Scientist: An exposed phenylalanine sits at the centre of this site, on a HEAT repeat domain-containing protein from Nitrospirales. The binder is a nanobody, numbered sequentially along its chain.

Target: MYIKTDPKNSEGSSRTLLFHQDPDIRLDAALQLGGDTNRIADQRLALEALTTALEDPCSTVQEAVLQSLMRMSVKNG

Starting nanobody: QVQLQESGGGTVQPGGSLKLSCSAAPEESKRLKAMGWFRQAPGQEREFVAGINLEIGLPYYADSVKGRFTISRDNAMNAVYLQMNSVKAEDTAVYYCAASRKGVLLIVSEKGVYWGQGTQVTVSS

Predicted starting complex, target first:
């Protein structure tokens, strides 16, 4: 199980993270964005969406956003 | 302090179309990073309909309207639009424009969301 090898749609997860009203679904989107590194365009979009979501009102979503940003920042230096 | 002006509501037959508009003053709209639409039917809670991040240009739709409604923006006019096609009786509601300076548009983010006064959409034979 695991479909870590499949390309992830960063555009869809970014849209979900910014607009979905259910925090559990936003949390999943935040985690997916931190793991998807297929292309530079996807990476830039994910970074912008995660940075925007730092002020999510749900603490568990905030933690996932921070974790994903940390994973991406190691990659960018 | 952000003033949103909505227009375009009215009565439409099932299967018909309407286009809603929402605008903000130019100086205020420079700082808005997301805009969208929520709706509230009598006896129901206000629910998300559609939104767009103005910096990234990514639209998002509730499942109940996906494929029927389209959100768009007019960069020159500081406005967003909701094109409502193939409308159904369950689309009857007051539609509220919403805007955020933070790029997310969540109903629970009280301090970051500005609301319009609402425009009535009624779908009836």
């Amino acid at each position: 199980m695991y479909i870590k090898t499949d390309p992830k749609n960063s555009e869809g997860s970014s849209r979900t993270l910014l607009f979905h009203q259910d925090p559990d679904i936003r949390l999943d989107a935040a985690l997916q964005l931190g793991g998807d590194t297929n292309r530079i365009a996807d990476q830039r979009l994910a970074l912008e969406a995660l940075t925007t979501a730092l002020e999510d009102p749900c603490s568990t979503v905030q933690e996932a956003v921070l974790q994903s940003l940390m994973r991406m920042s190691v990659k960018n230096g | 302090q952000v003033q949103l002006q909505e227009s375009g509501g009215g009565t439409v037959q099932p299967g018909g179309s309407l286009k809603l508009s929402c605008s903000a003053a130019p100086e205020e709209s420079k700082r808005l990073k997301a805009m969208g639409w929520f709706r509230q039917a009598p006896g129901q809670e206000r629910e998300f309909v559609a939104g767009i991040n103005l910096e990234i240009g990514l639209p998002y739709y509730a499942d109940s309207v996906k494929g029927r409604f389209t959100i768009s923006r007019d960069n020159a006019m500081n406005a967003v639009y909701l094109q409502m096609n193939s409308v159904k009786a369950e689309d009857t509601a007051v539609y509220y424009c919403a805007a955020s300076r933070k790029g997310v548009l969540l109903i629970v983010s009280e301090k970051g969301v500005y609301w319009g006064q609402g425009t009535q959409v009624t779908v009836s034979s």

What surrounds that phenylalanine?

Colleague: Target F19 lies in a helix and meets all three CDR loops, plus framework residue F48. The structures and effects here all come from computation, with nothing measured at the bench.

Scientist: The first substitution is V104A, in CDR3, where valine rests against target L18. What happens?

Colleague: It is a predicted loss, with no reliable bound arrangement. This sequence may depend on the valine's packing. The starting design remains the parent sequence, the best so far, on which each step builds.

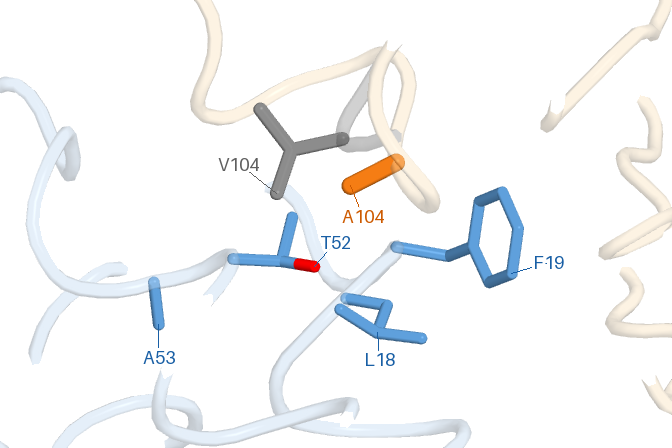
V104A near target L18 and T52, with the old side chain gray, the new one orange and target residues blue. Each close-up shows one of several predicted models, with close polar atoms joined by dashes; only those that persist from model to model count as bonds in the text.

Scientist: What about I56L with L105A? I56 in CDR2 touches target E48. L105 in CDR3 lies against target F19, and its backbone hydrogen-bonds to target L18 and Q21.

Colleague: The pair is expected to hurt. No convincing complex emerges, and this step cannot separate the two substitutions.

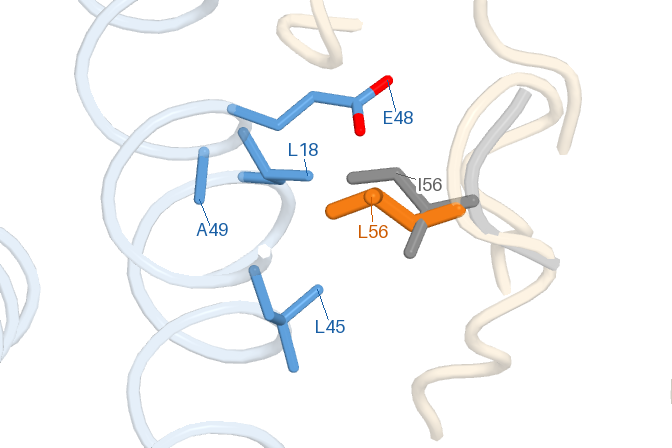
I56L overlaid on the parent pose, near target L45 and E48.

Scientist: And Y60V? This CDR2 tyrosine spans target R15, T16, F19 and H20.

Colleague: That is a poorer predicted binder, with uncertain placement. Valine is probably too short to cover the same surface as the ring.

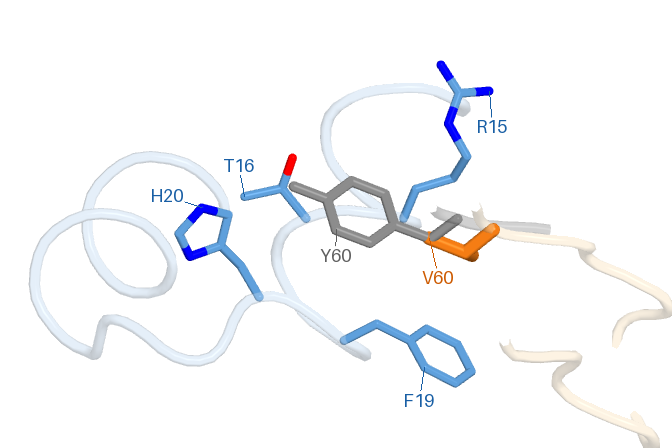
Y60V beside target R15, T16, F19 and H20.

Scientist: How does L105R fare, replacing the leucine against target F19?

Colleague: A predicted loss, without a settled pose. A charged side chain may be a poor substitute for leucine on that nonpolar patch.

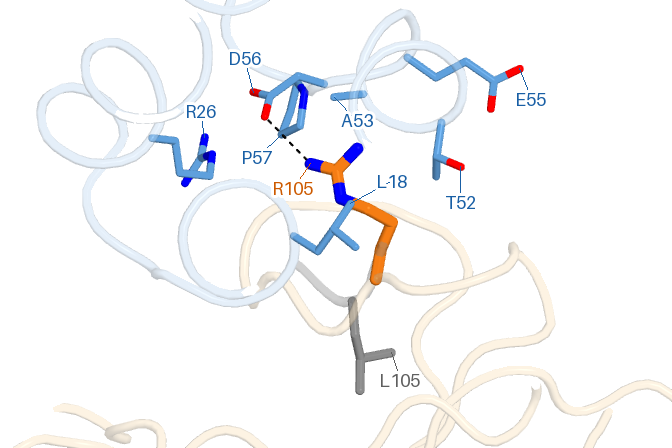
L105R with target residues including L18, R26 and E55.

Scientist: I56Q puts an amide where isoleucine meets target E48. What follows?

Colleague: It is expected to hurt. There are no trustworthy new contacts to inspect, but the position may prefer a hydrocarbon side chain.

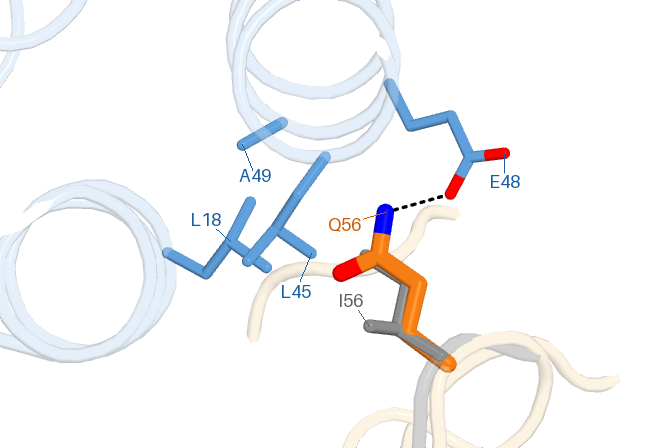
I56Q among target L18, L45, E48 and A49.

Scientist: Next come I52L and L105Y. I52 in CDR2 only grazes target F19, while L105 rests against it.

Colleague: Together they give a poorer predicted binder with no clear docking position. Either the reshaped side chain or the bulkier ring could disturb the fit around target F19.

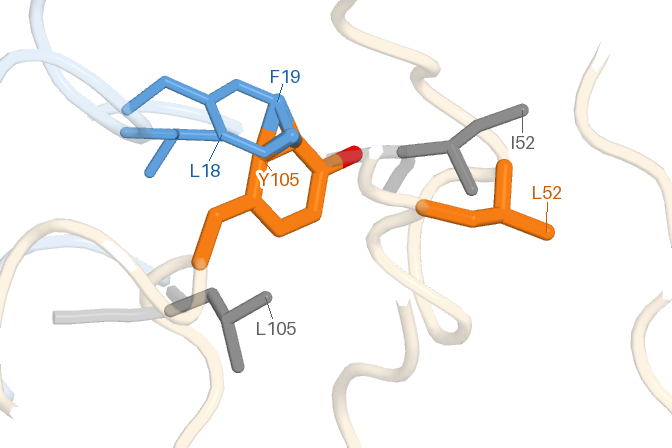
L105Y and I52L near target L18 and F19.

Scientist: What of G51S with Y60M, both in CDR2? The glycine just brushes target F19, and the tyrosine covers target R15, T16, F19 and H20.

Colleague: The result is a predicted loss, and the complex is unresolved. Losing the flat ring is a plausible cause, though the serine could also contribute.

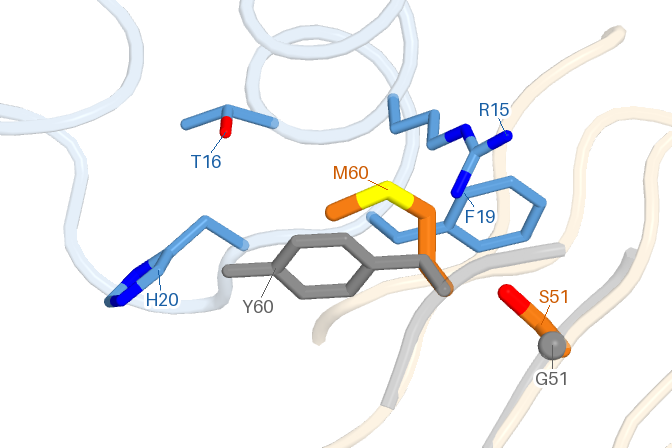
Y60M and G51S overlaid on the parent pose, with target R15, T16, F19 and H20.

Scientist: And I107N, in CDR3? The isoleucine's backbone hydrogen-bonds to target Q21.

Colleague: That is expected to hurt, leaving no dependable pose. Asparagine could offer the same backbone bond, so the contacts do not explain it.

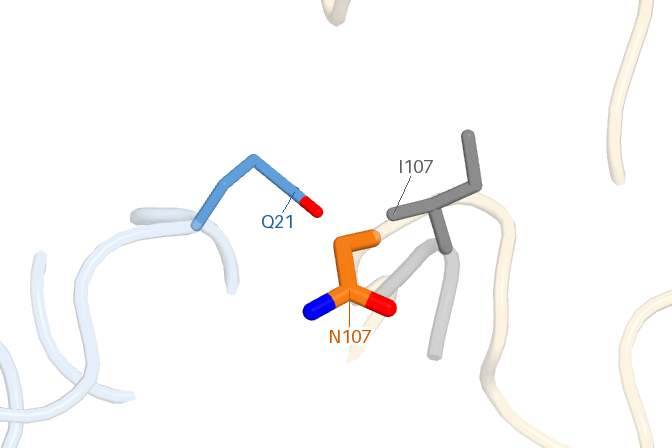
I107N overlaid on the parent pose, beside target Q21.

Scientist: V108S changes a CDR3 valine that leans on target P57. How does it compare?

Colleague: It is a predicted gain, and V108S enters the parent sequence. Serine only skims the proline, so extra packing there is not the explanation. A small polar residue may suit this part of the loop.

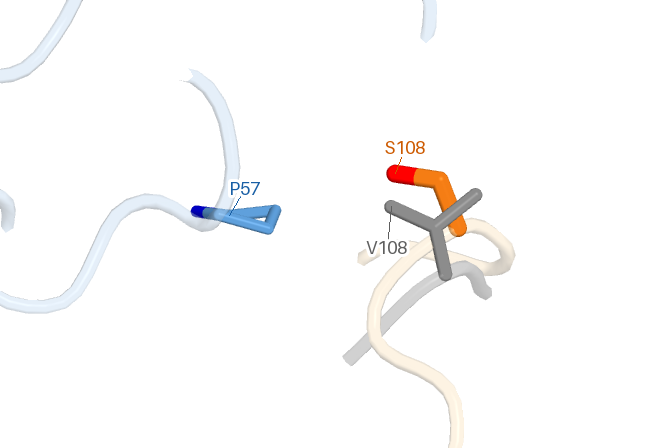
V108S next to target P57.

Scientist: In that parent sequence, K102 in CDR3 hardly reaches target E55. What does K102R do?

Colleague: Predicted binding is about the same, so lysine stays. Arginine forms a salt bridge with target E55 and a hydrogen bond to its backbone. The cost of taking those groups out of water may offset the benefit.

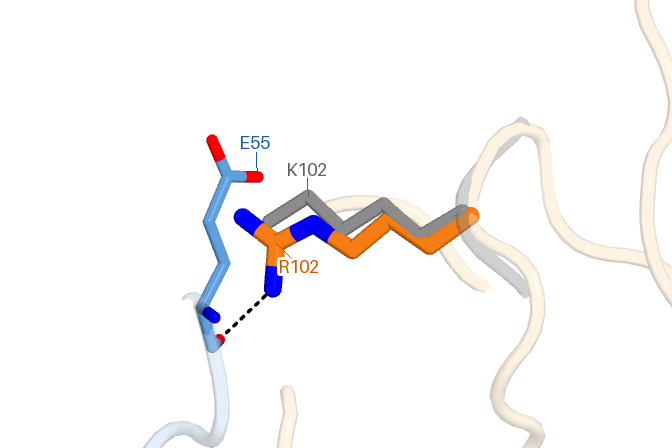
K102R beside target E55.

Scientist: V104I enlarges the side chain against target L18. Does that matter?

Colleague: It is expected to be neutral and is not kept. Isoleucine retains target L18 and also reaches target E55, but the added contact seems to contribute little.

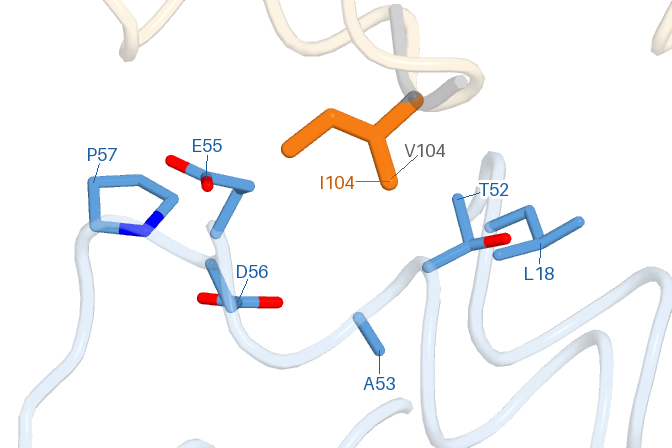
V104I with target residues including L18, T52 and E55.

Scientist: What about G103K? This CDR3 glycine lightly touches target L18 and T52.

Colleague: That brings a large predicted loss, with no credible bound structure. There may be no room for lysine, or the loop may need a backbone shape that glycine adopts more easily.

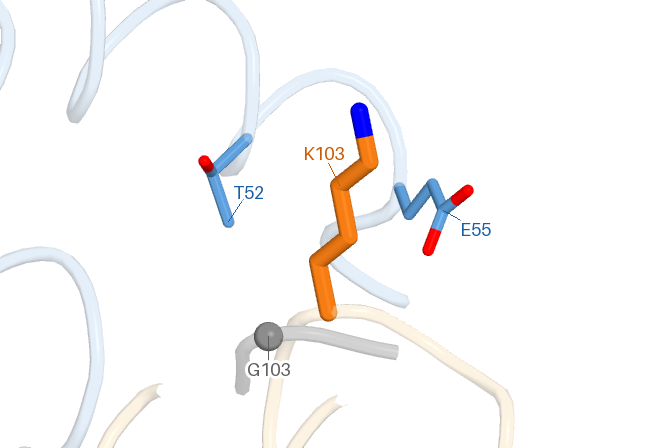
G103K near target T52 and E55.

Scientist: Now I56L alone, at the isoleucine touching target E48?

Colleague: It is a better predicted binder, and I56L joins V108S in the parent sequence. Leucine contacts both L45 and E48 on the target, so its different branching probably fits that helix better. Elsewhere, binder Y60 picks up target T16, binder L58 loses target S14, and binder K66 loses a salt bridge to target D6.

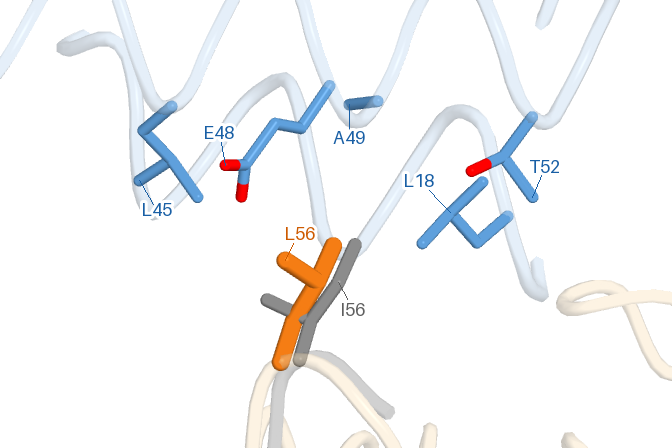
I56L with target residues including L45, E48 and A49.

Scientist: Next, V104A comes with I107A. The valine contacts target L18, and the isoleucine's backbone bonds to target Q21.

Colleague: The pair is expected to help, and both carry forward. Each alanine preserves its predecessor's contact, so those contacts do not explain the gain. V104A alone is a predicted loss in the starting design, so its effect may depend on I107A or the substitutions already kept. Neither alanine can take sole credit.

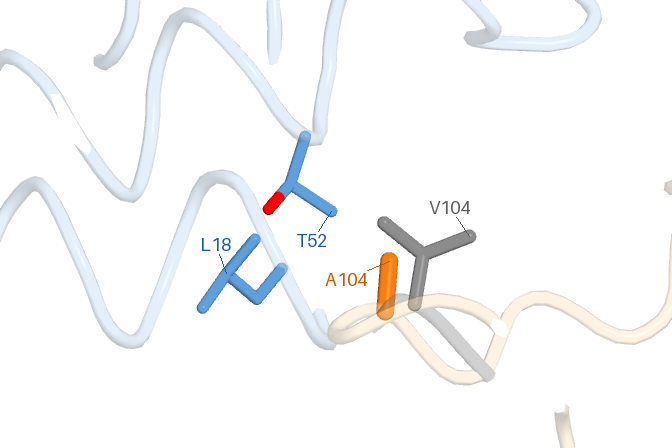
V104A beside target L18 and T52.

Scientist: What does L105A do by itself? The leucine still lies against target F19, with backbone bonds to target L18 and Q21.

Colleague: It makes a far poorer predicted binder that cannot be placed reliably. Leucine's packing probably holds the backbone in position for those bonds. This also suggests that L105A is the liability in its earlier pairing with I56L.

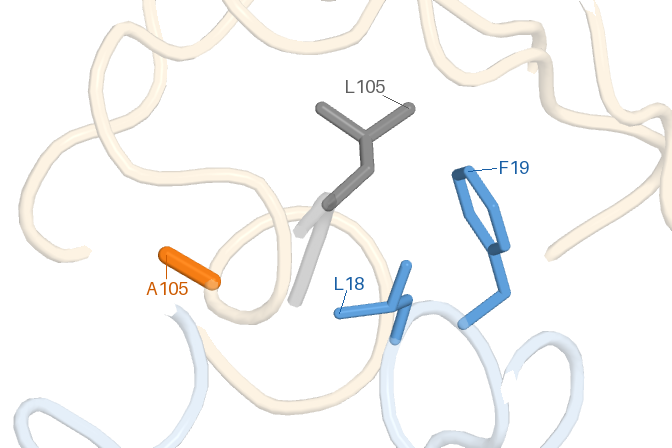
L105A overlaid on the parent pose, near target L18 and F19.

Scientist: And K33N together with L105A? K33 in CDR1 has no consistent target partner, and L105 has those same contacts.

Colleague: The predicted loss is large, again without a dependable complex. L105A alone could account for it, and K33N offers no evident rescue.

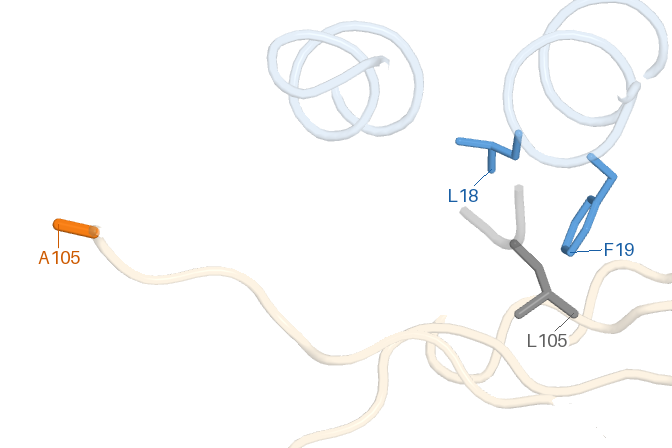
L105A in the double variant, overlaid on the parent pose beside target L18 and F19.

Scientist: Which design is best overall?

Colleague: The one carrying I56L, V104A, I107A and V108S. It is a far better predicted binder than the start, with moderate confidence in its modelled interface.

Final nanobody: QVQLQESGGGTVQPGGSLKLSCSAAPEESKRLKAMGWFRQAPGQEREFVAGINLELGLPYYADSVKGRFTISRDNAMNAVYLQMNSVKAEDTAVYYCAASRKGALLASSEKGVYWGQGTQVTVSS

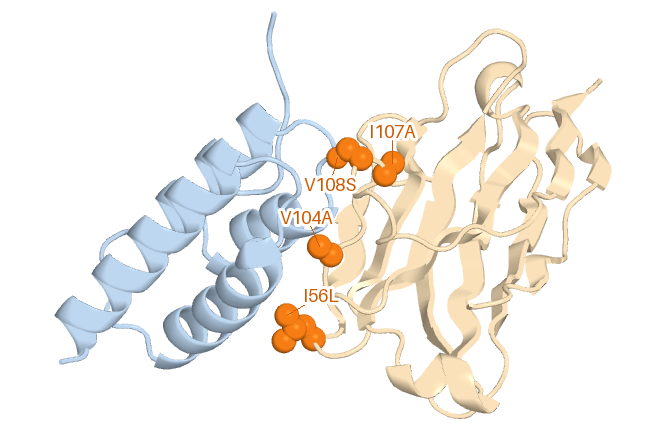
The final complex, with the target pale blue, the binder pale orange and side chains that differ from the start as orange spheres.

Scientist: So what does this target want from a binder?

Colleague: The predictions favor nonpolar packing around target L18 and F19. On the binder, that means leucine at 105 and tyrosine at 60, supported by F48, N53 and L106. The CDR3 backbone supplies hydrogen bonds to target L18 and Q21, while leucine at 56 reaches target L45 and E48. Either lysine or arginine serves at 102, opposite target E55.

They also favor small residues around binder L105 and L106: glycine at 103, serine at 108 and, in this background, paired alanines at 104 and 107. They argue against alanine or arginine at 105, lysine at 103, valine at 60, glutamine at 56 and asparagine at 107. Extra contact with target E55 brings no predicted gain by itself.